Student: The target is a DUF7689 domain-containing protein from a Gemmataceae bacterium: MTDPLKHLEEIFPNLAGVGYTPKSEKSAICNCIAYAAGDETRRWTGYRDLDYHWPEGAQEGLTLDALVSAFAALGYSICDGGNFEADFEKAALYADKGGWWTHAAKQCDDDQWTSKLGSLEDIVHRTPEAVAGPDPAYGEIACYMKRKRSE

The starting minibinder is: MTEKEKAEELFKYQKDGKGLTEEDKKKLIEILEKLYKSDEEIFYIFYDLAKKGFSSRRMVQELLKGYRKTVDKEILKEFIDFVF

Backbone model:
Amino acid sequence: MTDPLKHLEEIFPNLAGVGYTPKSEKSAICNCIAYAAGDETRRWTGYRDLDYHWPEGAQEGLTLDALVSAFAALGYSICDGGNFEADFEKAALYADKGGWWTHAAKQCDDDQWTSKLGSLEDIVHRTPEAVAGPDPAYGEIACYMKRKRSE
Amino acid sequence: MTEKEKAEELFKYQKDGKGLTEEDKKKLIEILEKLYKSDEEIFYIFYDLAKKGFSSRRMVQELLKGYRKTVDKEILKEFIDFVF
């Protein structure tokens, strides 16, 4: 047994070159959107009538605008990039070429990023581009959003 | 041809299949089998998408766009939870 995460490189072509490590904690309770939003207690998938959480007042659905509105409801604003800013938490929002959201990654307490990859393993990755790429990867980073850290 | 054999045939076209663990492969095939049993028409829409090279996530996105109200809710949620 060499690398239990090697199968991820079949899906994410940038992963090996960018660099990643396994995360020691894994939760089956939340999904990638919830995880990036800081909610490890439930799944967020844009449809309340399917019994998923979605922030009150946010636009529902799979469009990029819906995902942006969900993070905006949490106090995030679109920002210029993913550079680390100590006073802010950041998320990277991913979408395919049709404008459908695919993923969100959360910036760590440093310049690295963490992702919950659907039914796959959780990882820490050096840049948000690590999980970008053509389908089945997550497409492109459509925007970055940030909010001030809570103390 | 059995429902399981049909689901396995569809899975062979899945672009993301080689990146799945054996456990996750079995889960996806079981969900596809449930879809075949529940709605053959939607199953074959999925089959055609898989042959065009769509990943599981992309196929679920199409399900949500066009068939969210007609597909069995619990099957739909199993797919969503698998890919998101």

The structures and binding effects we discuss are predictions from computer-modelled interfaces, not measurements.

What does Lys77→Met do to the binder?

Tutor: Predicted binding is about the same. In helix 5, Lys77 lies against the target's Leu50 and Tyr52, hydrogen-bonds to the Leu50 backbone and forms a salt bridge with Asp51. Methionine gives up those polar links but keeps the packing and a backbone hydrogen bond to Tyr52, suggesting that the long chain matters more than its charge. The starting design remains the incumbent, the best so far.

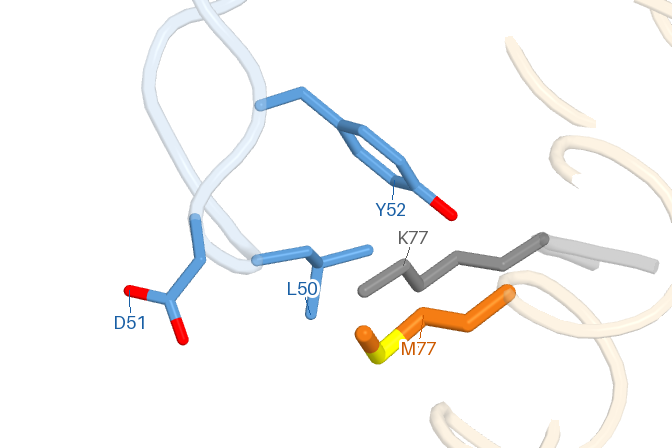
Lys77→Met beside the target's Leu50, Asp51 and Tyr52, with the old side chain gray, the new one orange and target residues blue. In every panel, a dashed line is a polar contact in that particular model; only those that persist from model to model count as bonds in the text.

Student: How does Arg68→Lys compare?

Tutor: It makes no real difference to predicted binding, so the incumbent stays. Like arginine, lysine at this loop position rests on the target's Tyr47 and pairs with Asp49, and it also reaches Leu50. Either positive side chain seems to serve.

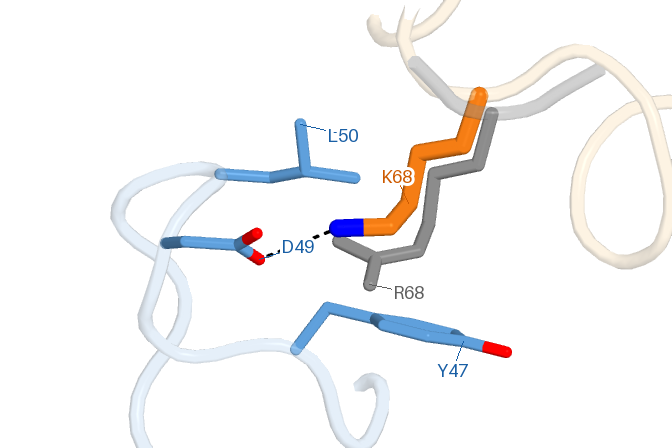
Arg68→Lys with the target's Tyr47, Asp49 and Leu50.

Student: And Lys73→Ile, in helix 5?

Tutor: Predicted binding holds steady, and the mutation is not kept. Lys73 forms a salt bridge with the target's Asp51 and a hydrogen bond to the Asp49 backbone. Isoleucine retains only the contact with Leu50, so those polar links look dispensable.

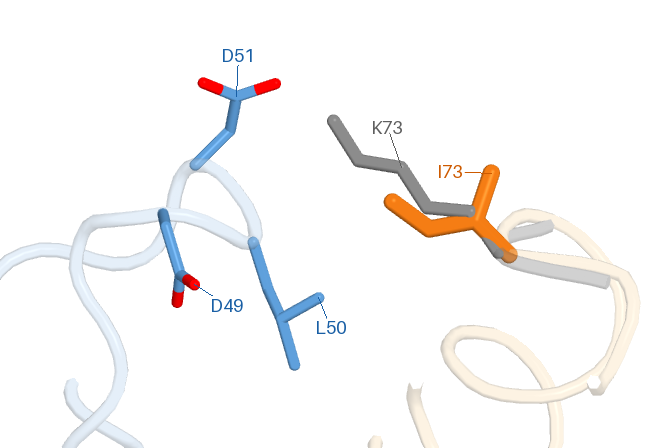
Lys73→Ile near the target's Asp49, Leu50 and Asp51.

Student: What about Phe84→Tyr, at the binder's C-terminus?

Tutor: The mutant is level with the incumbent in predicted binding and does not replace it. Both rings sit against the target's Thr45 and Trp101. Tyrosine adds Leu62, and its backbone bonds to Asn31 instead of Cys32. Meanwhile the binder's Gln61 trades Leu62 and Trp101 for Asp96, so gains and losses may cancel.

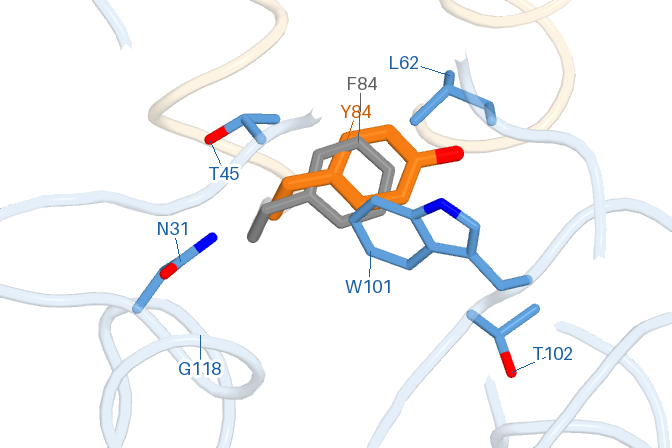
Phe84→Tyr among the target's Asn31, Thr45, Leu62, Trp101, Thr102 and Gly118.

Student: What happens with Leu64→Phe, in helix 4?

Tutor: Predicted binding is weaker, so leucine stays. Phenylalanine touches the same target residues, Tyr47 and Leu62, but the binder's Lys73 and Lys77 lose their salt bridges to Asp51. Since each lysine can be replaced without cost, those losses are an incomplete explanation. The bulkier ring may simply fit less comfortably.

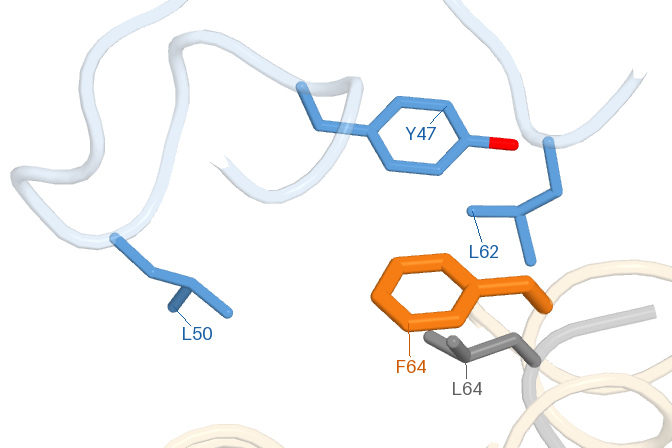
Leu64→Phe with the target's Tyr47, Leu50 and Leu62.

Student: And Leu64→Pro?

Tutor: Predicted binding is roughly unchanged, and the incumbent stands. Proline has no lasting contact with the target, and the binder shifts. Its Lys15 and Asp16 leave the target's Pro136, while its Gly19, Asp24 and Arg58 find His7, Ser119 and Trp100, respectively. The new pose may compensate, so this does not show that proline suits the original helix.

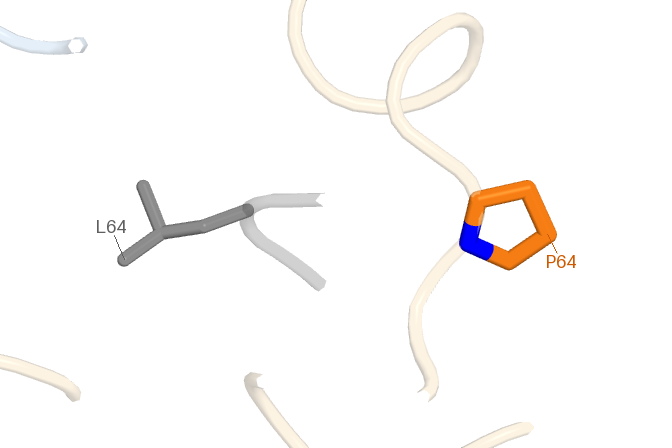
Leu64→Pro with the old binder laid onto the new pose, where no target residue is close enough to be drawn.

Student: How does Arg68→Phe fare?

Tutor: It weakens predicted binding and is dropped. The ring lies against the target's Tyr47 and Leu50 but cannot form arginine's salt bridge with Asp49. Lysine makes the same packing contacts, keeps the bridge and costs nothing, which points to positive charge as the useful feature.

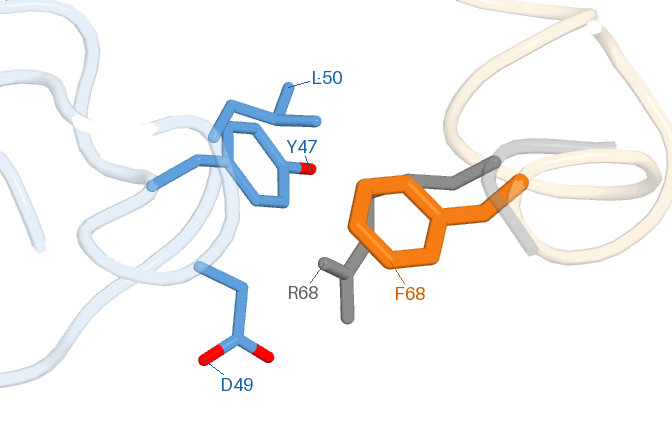
Arg68→Phe beside the target's Tyr47, Asp49 and Leu50.

Student: What does Asp24→Asn do, in helix 2?

Tutor: Predicted binding is stronger, and this mutant becomes the incumbent. Asp24 only grazes the target's Ser119 and Leu120, whereas asparagine settles against Ser119 and hydrogen-bonds to its backbone. The neutral amide can donate a hydrogen bond, which a charged aspartate cannot. That plausibly outweighs the binder's Lys77 losing its bridge to Asp51 and its Phe84 leaving Thr45.

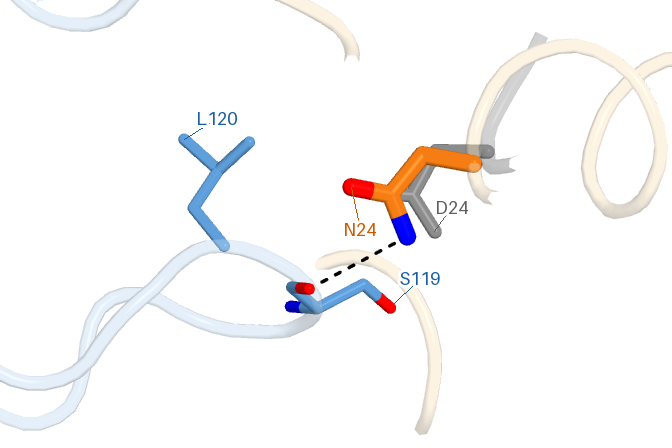
Asp24→Asn next to the target's Ser119 and Leu120.

Student: With Asn24 in place, what about Gly19→Ala?

Tutor: The mutant has weaker predicted binding, so glycine stays. Gly19 sits in a loop skimming the target's His7, Glu10, Ile11 and Leu120. Alanine makes firmer contact with Ile11, but the binder's Lys18 leaves Glu10 and its Ser55 loses a backbone hydrogen bond to Asp135. The loop may need glycine's small size or backbone freedom.

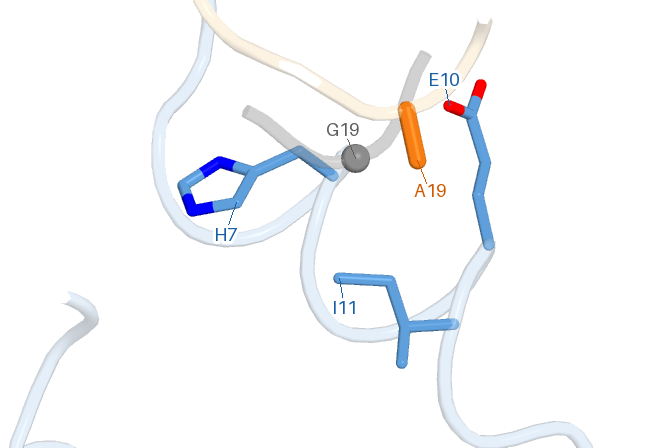
Gly19→Ala with the target's His7, Glu10 and Ile11.

Student: And Lys77→Pro?

Tutor: Predicted binding is much weaker, and the incumbent holds. Proline loses lysine's packing and hydrogen bonds with the target's Leu50 and Tyr52, leaving only glancing contact with Arg43 and Tyr52. Lacking a backbone NH, it probably also distorts helix 5. Even the binder's Asn24 loses its bond to Ser119.

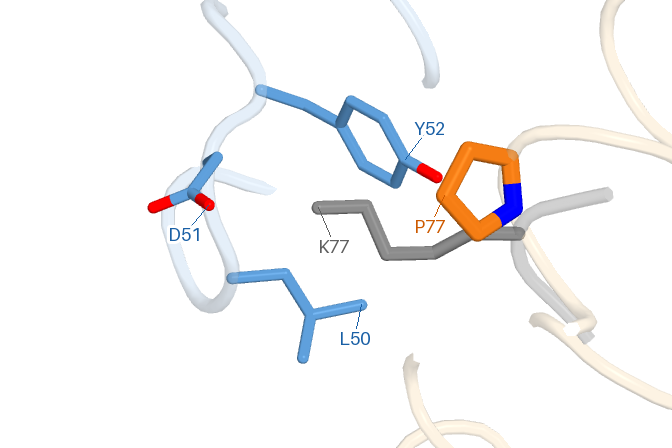
Lys77→Pro near the target's Leu50, Asp51 and Tyr52.

Student: What comes of Leu20→Val?

Tutor: Weaker predicted binding, so it is set aside. This loop leucine just brushes the target's Leu120, and the shorter valine makes no consistent contact. The binder's Arg68 also leaves Leu50. Such small changes do not clearly explain the result.

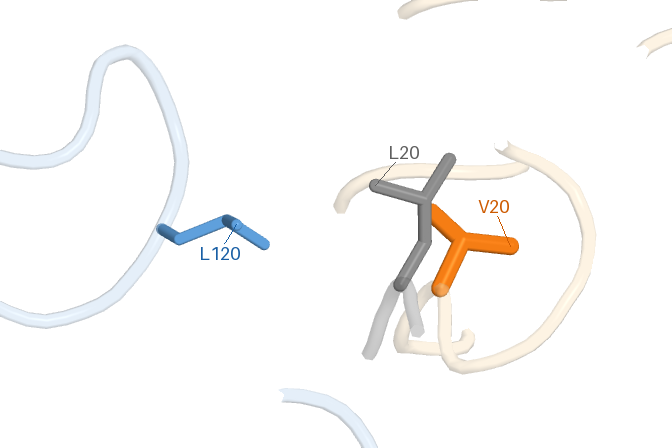
Leu20→Val beside the target's Leu120.

Student: How about Asp81→Gln, in helix 5?

Tutor: Binding is predicted to be weaker, and aspartate is retained. Asp81 forms a salt bridge with the target's Arg43 and a hydrogen bond with Tyr52. Glutamine still touches Arg43 but makes neither bond. A short, negative side chain appears to suit these partners, and contacts gained elsewhere do not make up for it.

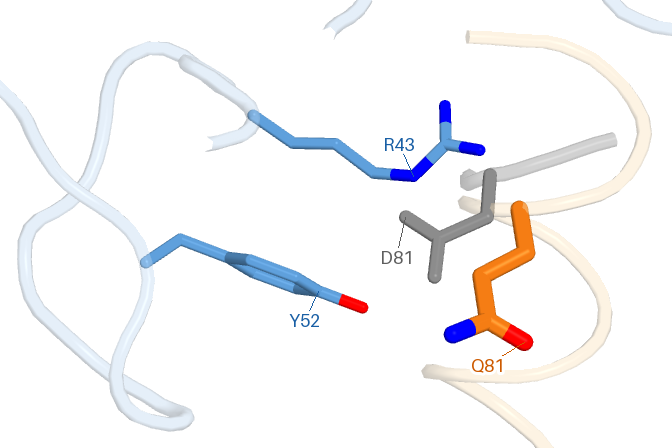
Asp81→Gln with the target's Arg43 and Tyr52.

Student: What does Lys69→Glu do?

Tutor: Predicted binding hardly moves, leaving the incumbent in place. The loop lysine's salt bridge to the target's Asp49 disappears, and glutamate finds no regular partner, while the binder's Lys77 regains its bridge to Asp51. Position 69 can probably point into solvent, which would let it tolerate a reversed charge.

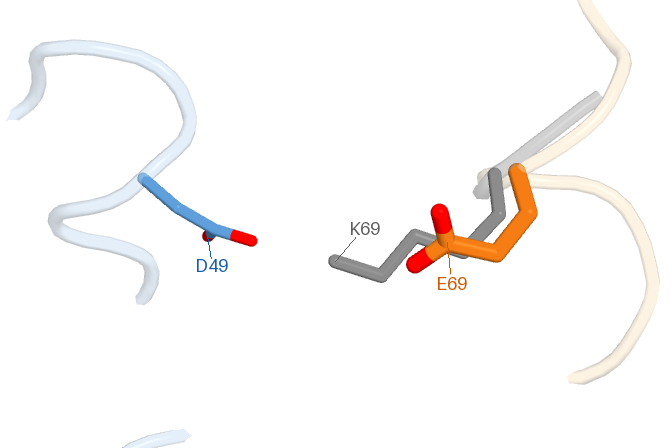
Lys69→Glu near the target's Asp49.

Student: And Arg58→His, in helix 4?

Tutor: This mutant is predicted to bind more weakly and is not adopted. In the incumbent, Arg58 lies against the target's Asp135, which the shorter, mostly neutral histidine scarcely reaches. Both length and positive charge may help beside that acidic residue.

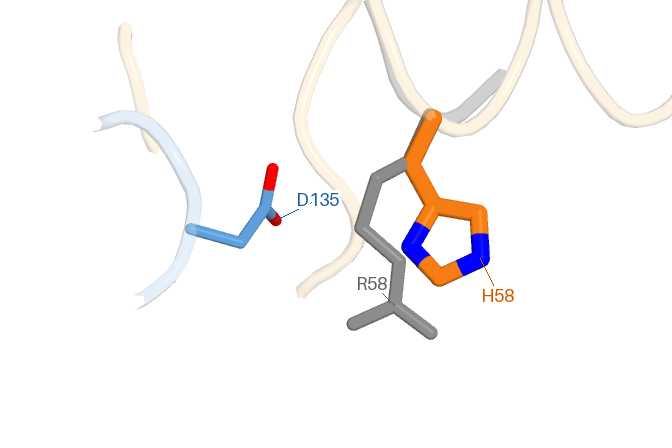
Arg58→His beside the target's Asp135.

Student: What about Arg58→Glu?

Tutor: Predicted binding is far weaker, so arginine stays. Glutamate does reach the target's Asp135, but sets one negative charge beside another. The binder's Lys15 and Ser55 each lose a hydrogen bond to Asp135 as well. The progression from positive through neutral to negative at position 58 suggests an electrostatic cause.

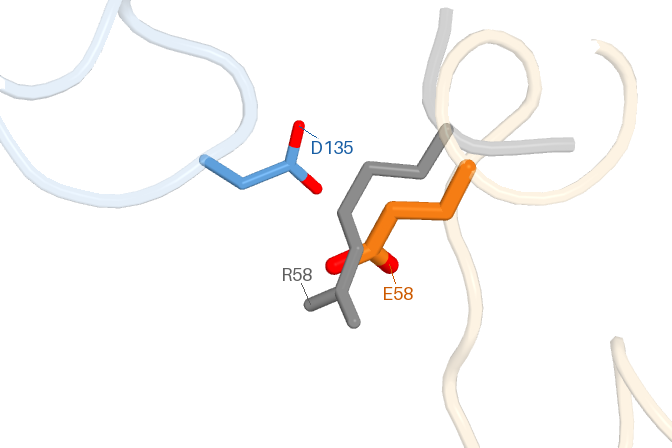
Arg58→Glu with the target's Asp135.

Student: How does Gln61→Tyr turn out?

Tutor: It ties with the incumbent in predicted binding and is not carried forward. From helix 4, both side chains touch the target's Leu62 and hydrogen-bond to the Trp101 backbone. Tyrosine also meets Trp100, so there seems to be room for a ring, though no evident reward.

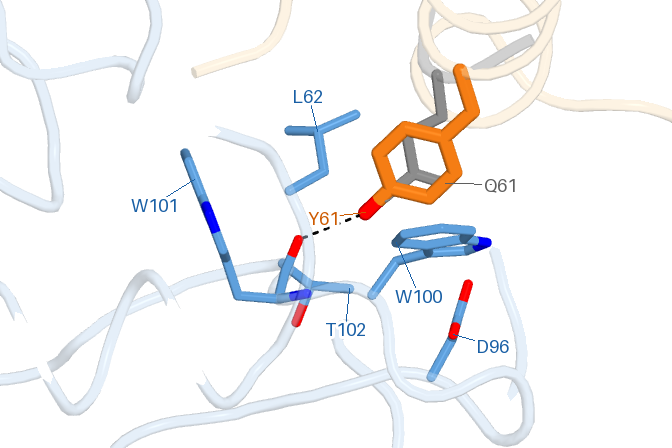
Gln61→Tyr among the target's Leu62, Asp96, Trp100, Trp101 and Thr102.

Student: And Lys18→Asn?

Tutor: There is no appreciable change in predicted binding, and the incumbent remains. The loop lysine rests against the target's Glu10, while asparagine only skirts His7 and Glu10. That contact apparently contributes little.

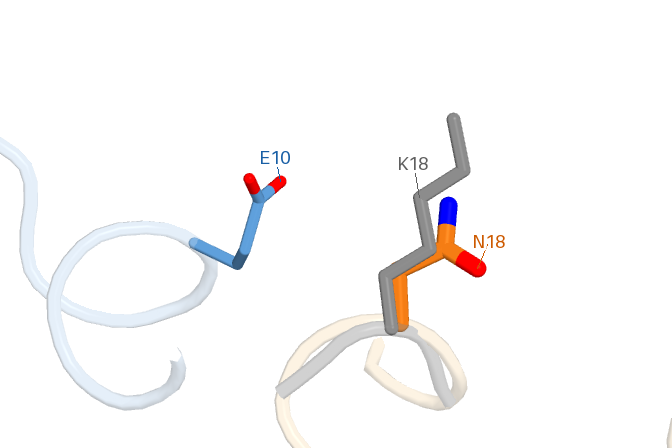
Lys18→Asn near the target's Glu10.

Student: What happens with Lys77→Ile?

Tutor: Predicted binding comes out weaker, so lysine is kept. Isoleucine still touches the target's Tyr52, but loses Leu50 and the backbone hydrogen bond to Tyr52. The binder's Leu76 comes away from Leu50 too. With methionine tolerated and proline costly, the position seems to need a long, unbranched chain that spans both target residues.

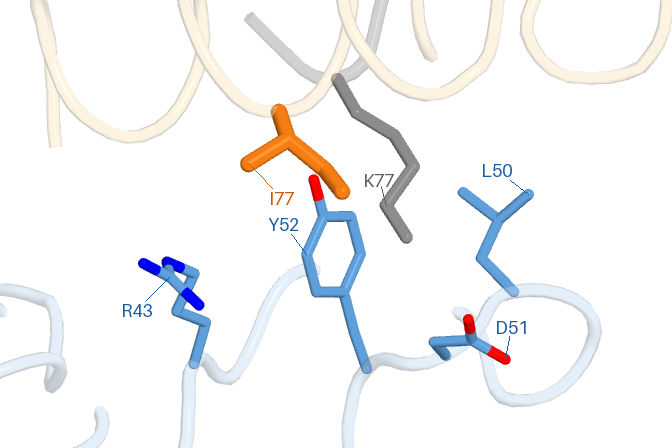
Lys77→Ile with the target's Arg43, Leu50, Asp51 and Tyr52.

Student: What about Phe84→Trp?

Tutor: It gives stronger predicted binding and becomes the incumbent. Phe84 lies against the target's Trp101 and Thr102, with a backbone bond to Cys32. Tryptophan keeps the Trp101 contact and hydrogen-bonds to the Thr102 backbone. Its own backbone now bonds to Arg43 instead, as does that of the binder's Asp81. The indole NH may be placed to reach a partner that phenylalanine cannot bond to and tyrosine's hydroxyl misses.

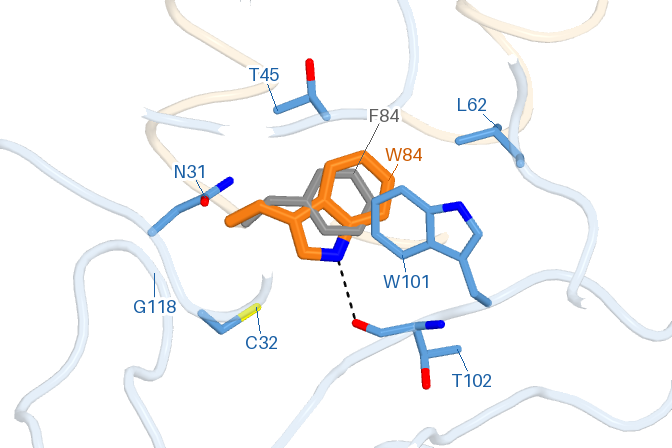
Phe84→Trp among the target's Asn31, Cys32, Thr45, Leu62, Trp101, Thr102 and Gly118.

Student: Which design is best overall?

Tutor: The Asp24→Asn/Phe84→Trp mutant. Its predicted binding is much stronger than the starting design's, and its interface is modelled with confidence. Its sequence is: MTEKEKAEELFKYQKDGKGLTEENKKKLIEILEKLYKSDEEIFYIFYDLAKKGFSSRRMVQELLKGYRKTVDKEILKEFIDFVW

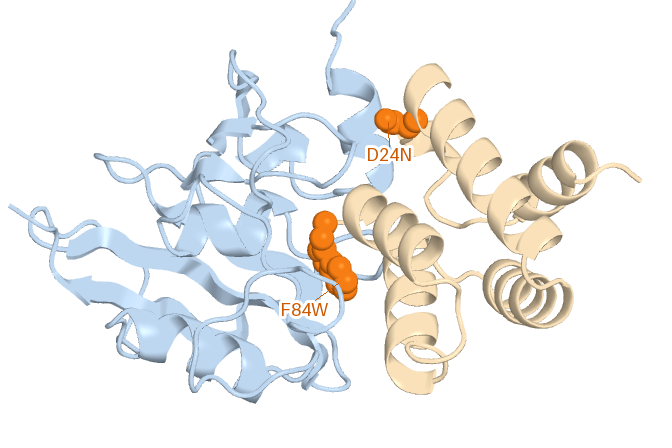
The whole final complex, with the target pale blue, the binder pale orange and the side chains changed from the start as orange spheres.

Student: So what does this target want from a binder?

Tutor: The predictions favor side chains that hydrogen-bond to its backbone: a neutral amide at binder position 24 for the target's Ser119, and tryptophan at 84, lying against Trp101 and bonding to Thr102.

They also favor matched charges at particular sites. The binder does best with arginine at 58 beside the target's Asp135, arginine or lysine at 68 for Asp49, and aspartate at 81 for Arg43 and Tyr52. Position 77 needs a long, unbranched side chain across the target's Leu50 and Tyr52, charged or not. Leucine at 64 suits Tyr47 and Leu62 in this pose, and the binder's Gly19 and Leu20 are best preserved.

The binder's Lys15, Ser55 and Arg57 also engage the target around Asp135, its Ile80 meets Thr45 and Tyr52, and its Phe82 meets Ser119, though no mutant tests their importance. Binder positions 18, 61, 69 and 73 each accept a substitution without predicted gain or loss.

The predictions argue most strongly against a negative charge at binder position 58 and proline at 77. They also disfavor histidine at 58, isoleucine at 77, phenylalanine at 64 or 68, and glutamine at 81. An added hydrophobic contact is no guarantee of progress here: both predicted gains come with a new hydrogen bond to the target's backbone.